Student: The target is a calcineurin-like phosphoesterase domain-containing protein from Bacteroides, possibly just one domain of it: MRYYLEYKMNHSNTFSLSFPEAKTIIVSGDIHGDFNQLVFKLCIQYKLTDTLLIVAGDCGFGFEKKEYYEQMVRRNTKRMNQANNWIVFVRGNHDNPVYFEGTTFSYKRFIAVPDYTILQACNHSILCVGGAISIDRNYRINE

The starting nanobody, numbered sequentially along the chain, is: QVQLQESGGGLVQPGGSLRLSCAASGTDFEDNSMGWYRQAPGKERELVASIIPDVGTKYAESVEGRFTISRDNVKNTLYLQMNSLKPEDTAMYYCRDDVRESWGQGTQVTVSS

Modelled complex:
């Protein structure tokens, strides 16, 4: 409680995302730029639906031109919509941080989030910090 | 070739309301995050509100509780409802496609007695 209150006071532009339709949360490590393969595994190979996937490691942002990531989103958005899946990217040490600033890379189903973003899903509050996440499994913080 | 056109600005008294509109074309409006930004004379442009489709919104602390960002996918239009306006809200307001990094031309909001 006290830490959360100080966090809100010190971060006037705190970013908070809600996924009320998500029924499952999956946390993944490094994907190293294999974004299309990640979508294939999530939606086609494992046939997951209503799933929030959090990438908590090196994602691969900044190793290609911006248009590459835009095309990846366009290629995969229909499949993600049909499965009702989301992917949230948390900055890894080797990622270009520009993609994680504010809402710079923020599509309906593919969202790169800044440090200290709070995700609400599956009755959990999830804090995203530079390649790491923290889940409060016992309480809903401030709710 | 993204085109964004703001409208709805004007002169209003303190405590009044305005609704800004941003008509968008040439963008993936349904899928992209969008935002409203403002620039007062002599100041840097600042974020006012942003929206990620179906997921969340973000507001500057100075406008939270008074302003509401919304969107209409049928009309490809982004909105900013501004209530309880204050003189410090006086600025040029810009619509932005945050993914394409495209800006509109701006619409002036002036809050004065």
């Amino acid at each position: 409680m006290r830490y959360y209150l100080e966090y809100k006071m010190n971060h006037s532009n705190t970013f908070s995302l809600s996924f009320p339709e998500a029924k499952t949360i999956i946390v993944s490590g490094d994907i190293h730029g294999d974004f299309n393969q990640l979508v294939f595994k999530l939606c086609i190979q494992y046939k997951l639906t209503d799933t929030l996937l959090i990438v908590a490691g090196d994602c691969g942002f900044g190793f290609e031109k911006k248009e590459y990531y835009e095309q990846m989103v366009r290629r995969n958005t229909k499949r993600m919509n049909q499965a009702n899946n989301w992917i949230v990217f948390v900055r890894g040490n080797h990622d270009n941080p520009v993609y994680f600033e504010g809402t710079t890379f923020s599509y309906k189903r593919f969202i790169a989030v800044p440090d200290y973003t709070i995700l609400q899903a599956c009755n959990h509050s999830i804090l995203c910090v530079g390649g790491a996440i923290s889940i409060d499994r016992n309480y809903r913080i401030n709710e | 070739q993204v085109q964004l056109q703001e409208s709805g600005g004007g002169l209003v008294q303190p405590g009044g309301s305005l609704r800004l509109s941003c008509a968008a074309s040439g963008t993936d409006f349904e899928d992209n995050s969008m935002g409203w930004y403002r620039q007062a004379p002599g100041k840097e442009r600042e974020l006012v509100a942003s929206i990620i489709p179906d997921v969340g919104t973000k507001y500057a602390e100075s406008v939270e509780g008074r302003f509401t960002i919304s969107r209409d996918n049928v009309k490809n239009t982004l909105y900013l409802q501004m209530n309880s306006l204050k003189p410090e809200d006086t600025a040029m307001y810009y619509c932005r496609d945050d993914v394409r990094e495209s800006w509109g031309q701006g619409t002036q909001v002036t809050v004065s007695s």

Tutor: All the structures and binding effects here are predicted rather than measured.

Student: What does P53R/D54N do to the starting design?

Tutor: Predicted affinity is lower. In the binder's CDR2, Pro53 rests against the target's Lys108 and Asp54 forms a salt bridge with it. The mutant has no reliable pose. Removing a negative charge and adding a positive one beside a lysine probably hurts, though the two effects can't be separated. The starting design stays as the reference.

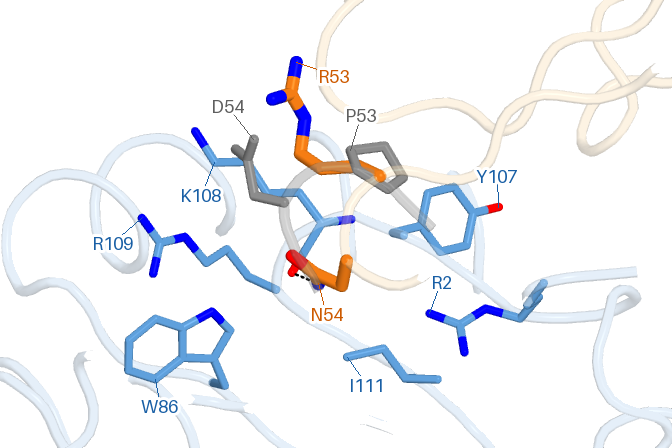
P53R/D54N near the target's Lys108, with old side chains gray, new ones orange and target residues blue. Only one of the repeated predictions is pictured each time, with dashes for its possible hydrogen bonds; some don't hold up in repeat predictions, and the text doesn't count them.

Student: And D31Q/R100G?

Tutor: This mutant is far more likely to bind, by the model, and becomes the reference. In CDR1, Gln31 keeps Asp31's backbone hydrogen bond to the target's Lys108 and adds packing against Lys108 and Thr77. In CDR3, Arg100 had a salt bridge to the target's Glu70 but sat near the like-charged Arg74; Gly100 makes no lasting contact. The binder's Ser33 and Lys58 also each lose a hydrogen bond. Better packing or relief from repulsion may outweigh the losses, but neither swap can be credited alone.

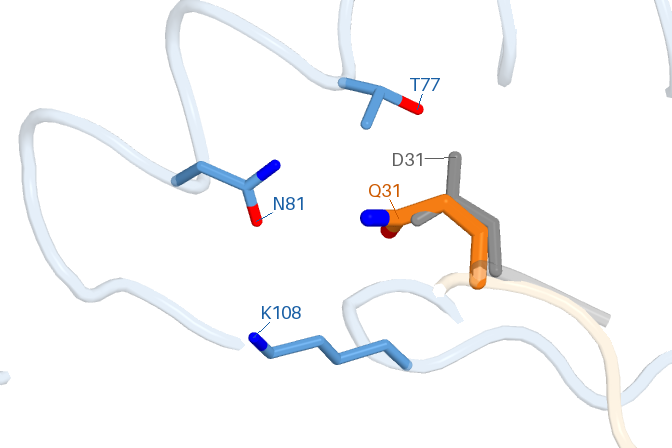
D31Q with the target's Thr77, Asn81 and Lys108.

Student: What about T57S?

Tutor: It is predicted to be tolerated, with about the same result, and the reference is unchanged. Thr57 in CDR2 only grazes the target's Phe15 and Ser16, and serine grazes just Ser16, while the binder's Ile52 picks up the target's Leu17. The missing methyl group seems to matter little.

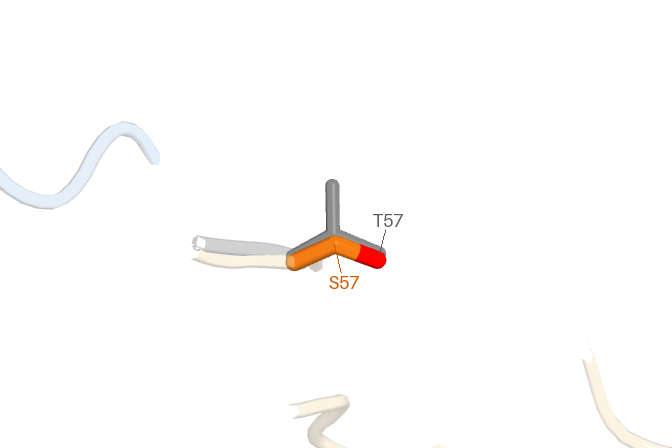
T57S, with no target residue close enough to be drawn.

Student: How does N32M fare?

Tutor: Predicted affinity is much lower. Asn32 in CDR1 lightly touches the target's Ser106 and Tyr107, while methionine packs against Tyr107. That added contact doesn't explain the drop; perhaps the small polar asparagine helps shape the loop.

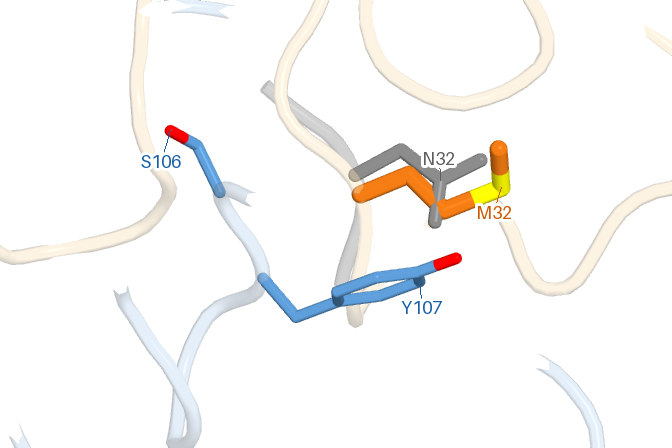
N32M with the target's Ser106 and Tyr107.

Student: What happens with V55E/D98S?

Tutor: The pair is predicted to be very damaging. Val55 in CDR2 sits against the target's Leu17, Phe19 and Ile111 and makes a backbone hydrogen bond with Ser18, while Asp98 in CDR3 leans on the target's Thr103. With both replaced, the model finds no convincing pose. A charge on that hydrophobic patch is a plausible cause, but D98S may contribute.

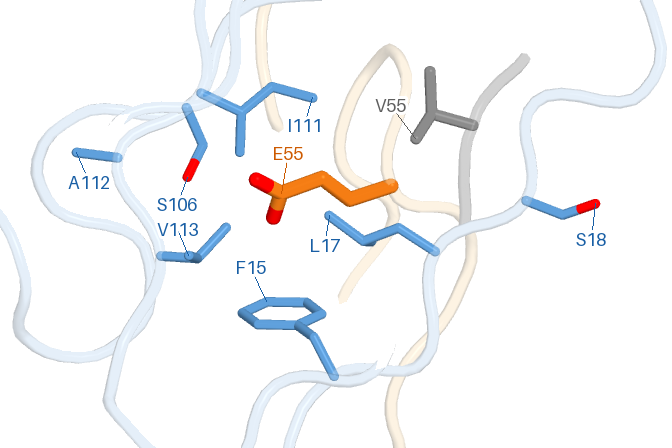
V55E laid onto the earlier design's pose, near the target's Leu17, Ser18 and Ile111.

Student: And V55S on its own?

Tutor: It is less likely to bind, by the model. Serine retains the backbone bond to the target's Ser18 and the contact with Phe19, but loses Leu17 and Ile111. A small polar side chain apparently can't cover the patch as valine does.

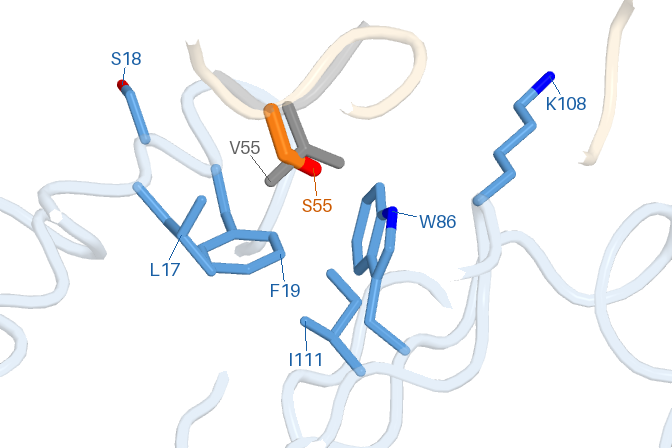
V55S with the target's Leu17, Ser18, Phe19 and Ile111.

Student: What does S33T do?

Tutor: It lowers predicted affinity sharply. Ser33 in CDR1 lies against the target's Ser106, with their backbones hydrogen-bonded. Threonine adds only a methyl group, yet no dependable pose emerges. I infer that there is little room for a branched side chain where the chains come so close.

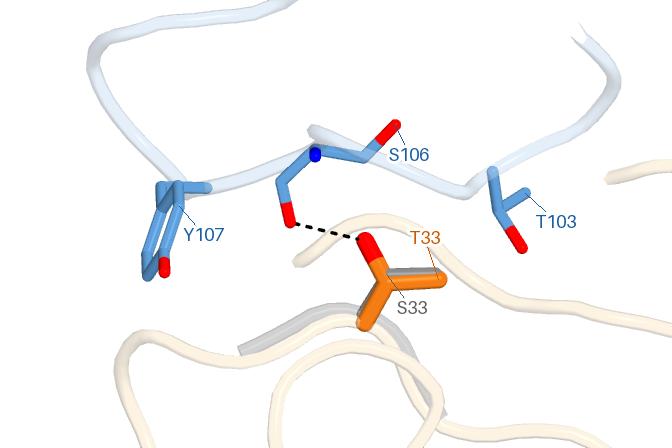
S33T with the target's Thr103, Ser106 and Tyr107.

Student: How about N32T/Y59G?

Tutor: By the model, this mutant is much less likely to bind. Thr32 packs against the target's Tyr107, which Asn32 only brushed, and Gly59 in CDR2 gives up Tyr59's faint contact with the target's Asn13. The pose shifts, and the binder's Val55 loses the target's Ile111. Either swap could be responsible, though as with methionine, more contact from position 32 brings no rescue.

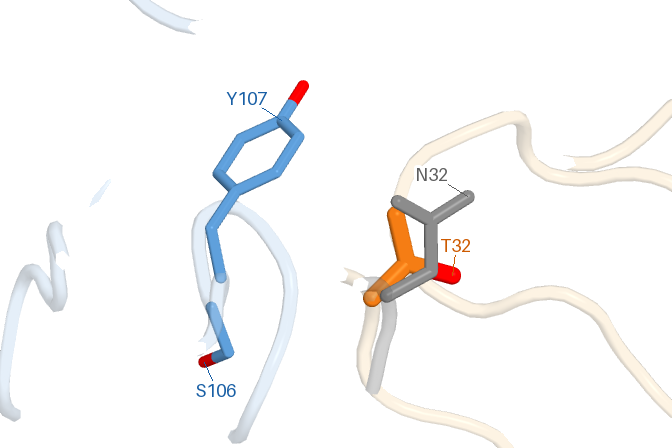
N32T with the target's Ser106 and Tyr107.

Student: What comes of Q31Y?

Tutor: Predicted affinity falls, so Gln31 stays. Tyrosine keeps the packing with the target's Thr77 and Lys108 and the backbone bond to Lys108, and also reaches Asn81. The contacts don't account for the loss, although a flexible glutamine may suit these polar neighbors better than a rigid ring.

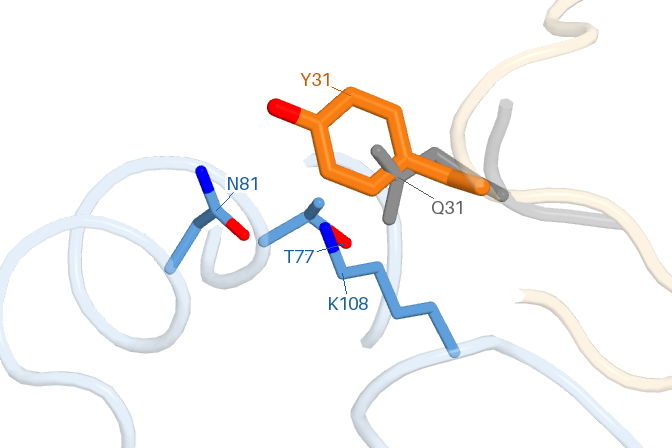
Q31Y with the target's Thr77, Asn81 and Lys108.

Student: And S33G?

Tutor: The swap is predicted to be advantageous, and this mutant is the new reference. Glycine gives up serine's packing against the target's Ser106 but keeps the backbone bond, and the binder's Val99 now reaches Ser106. Together with the threonine result, this suggests a tight spot where less side chain is better.

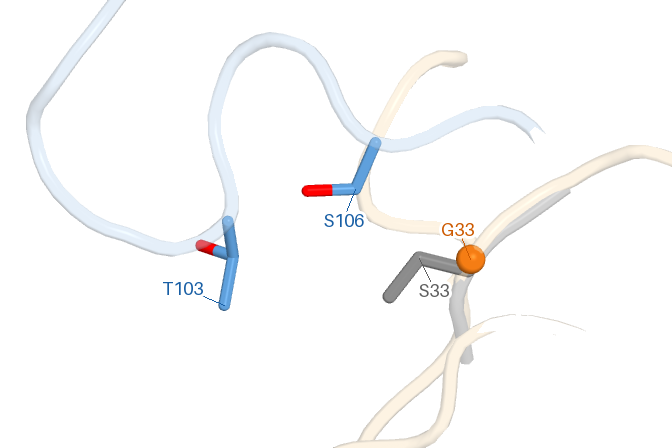
S33G with the target's Thr103 and Ser106.

Student: What is the effect of G100E?

Tutor: It is predicted to be damaging, so Gly100 remains. Where glycine had no stable contact, glutamate forms a salt bridge with the target's Arg74, but the binder's Val99 loses Ser106. Arginine and glutamate each find a charged partner here, yet both appear in designs that trail their glycine counterparts. The loop may need glycine's backbone freedom more than an ion pair.

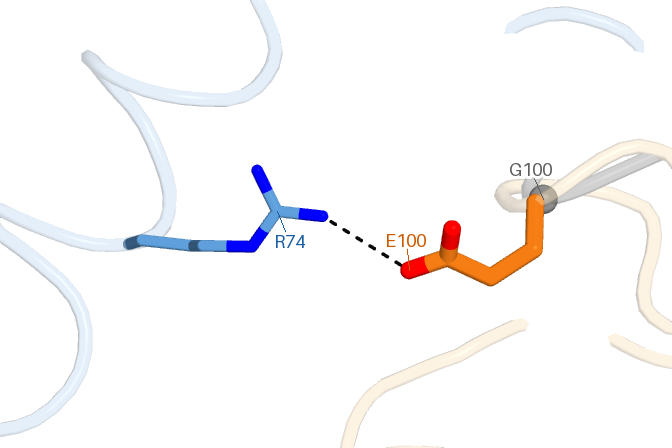
G100E with the target's Arg74.

Student: What about P53K/R96K?

Tutor: Predicted affinity drops steeply. Pro53 had rested on the target's Lys108, and Arg96 in CDR3 had just skimmed the target's Thr103; the mutant can't be placed with confidence. As with Arg53, a positive charge replaces a rigid proline beside Lys108. That may be unfavorable, but neither swap at position 53 appears alone.

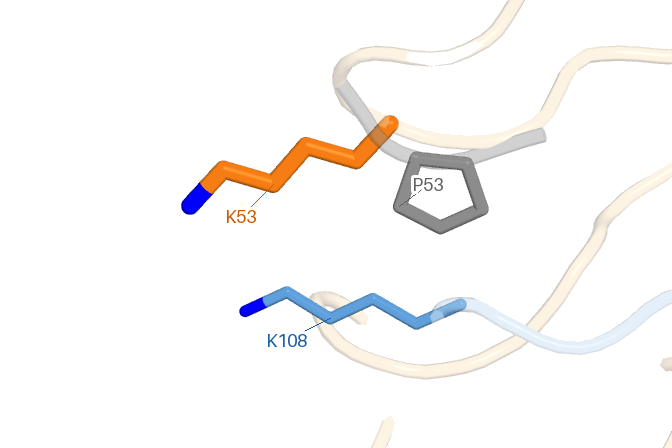
P53K with the target's Lys108.

Student: How does I52Y turn out?

Tutor: The model makes it far less likely to bind. Ile52 in CDR2 nestles against the target's Phe15, Ser106 and Ile111, whereas tyrosine yields no trustworthy pose. The larger ring and its hydroxyl probably don't fit that mostly hydrophobic space.

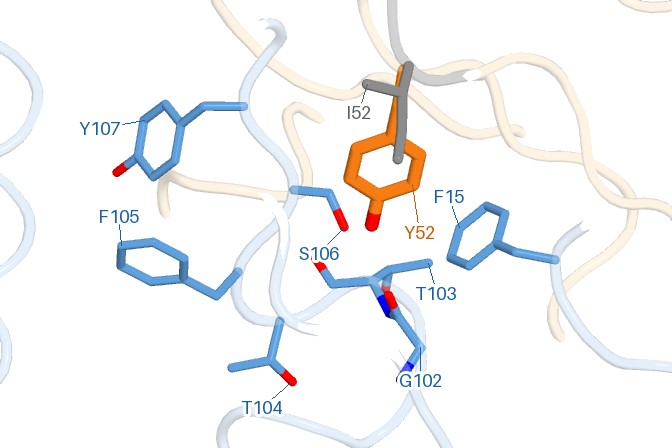
I52Y laid onto the earlier design's pose, near the target's Phe15, Phe105, Ser106 and Tyr107.

Student: And V55F?

Tutor: This swap is predicted to be severely damaging. Phenylalanine touches the target's Ser18 and Pro20, but loses valine's packing with Leu17, Phe19 and Ile111, along with the backbone bond to Ser18. Since serine also falls short, the site seems to need both hydrophobic character and compact size.

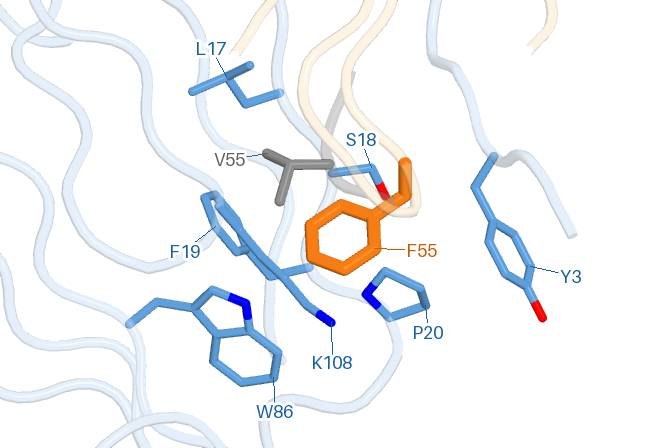
V55F with the target's Leu17, Ser18, Phe19 and Pro20.

Student: What does V99P do?

Tutor: Predicted affinity is higher, making this mutant the reference. Val99 in CDR3 packed against the target's Phe105, Ser106 and Tyr107. Proline keeps only Tyr107, but its backbone gains a hydrogen bond to the target's Lys66. Elsewhere, the binder's Lys58 loses touch with the target's Asn13. The new bond and a stiffer loop may more than repay the lost packing.

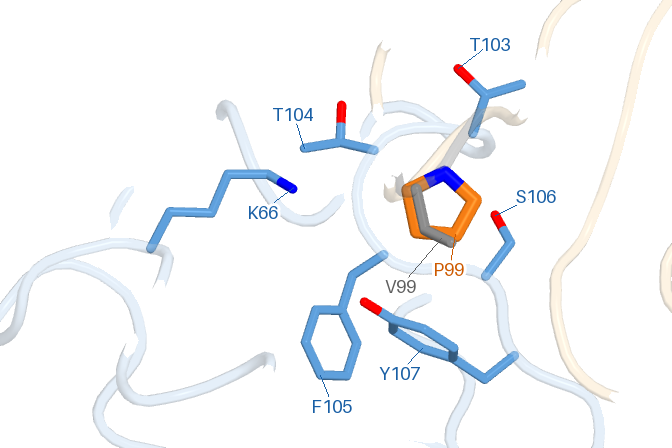
V99P with the target's Lys66, Phe105, Ser106 and Tyr107.

Student: Which design is best overall?

Tutor: The one carrying D31Q/S33G/V99P/R100G. By the model, it is far more likely to bind than the starting design, and its interface is confidently predicted. Its sequence is: QVQLQESGGGLVQPGGSLRLSCAASGTDFEQNGMGWYRQAPGKERELVASIIPDVGTKYAESVEGRFTISRDNVKNTLYLQMNSLKPEDTAMYYCRDDPGESWGQGTQVTVSS

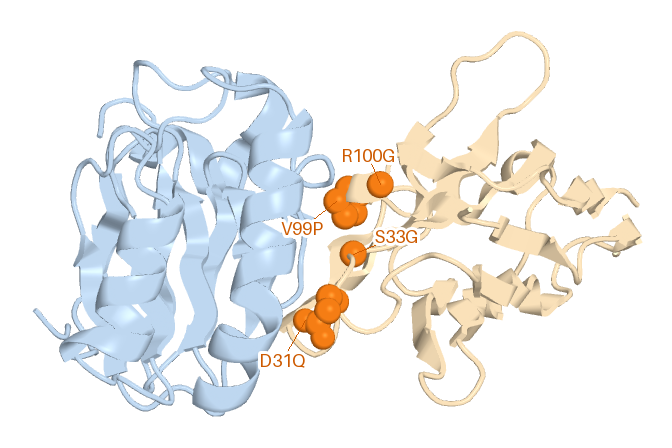
The whole final complex, with the target pale blue, the binder pale orange and side chains that differ from the start as orange spheres.

Student: So what does this target want from a binder?

Tutor: The predictions favor backbone hydrogen bonds from binder positions 31, 33 and 55 to the target's Lys108, Ser106 and Ser18, with side chains that fit around them. In CDR1, that means a flexible polar Gln31, Asn32 left in place, and glycine at the tight position 33.

In CDR2, they favor compact hydrophobic Ile52 and Val55 against the target's Phe15, Leu17, Phe19 and Ile111, with Pro53 and the acidic Asp54 meeting Lys108. In CDR3, they favor Pro99 beside Gly100, with Pro99's backbone and the acidic Glu101 engaging the target's Lys66.

They disfavor aromatic rings at 31, 52 and 55, methionine at 32, branching at 33, a polar side chain at 55, glutamate at 100 and, less certainly, positive charge at 53. An extra contact alone doesn't ensure higher predicted affinity.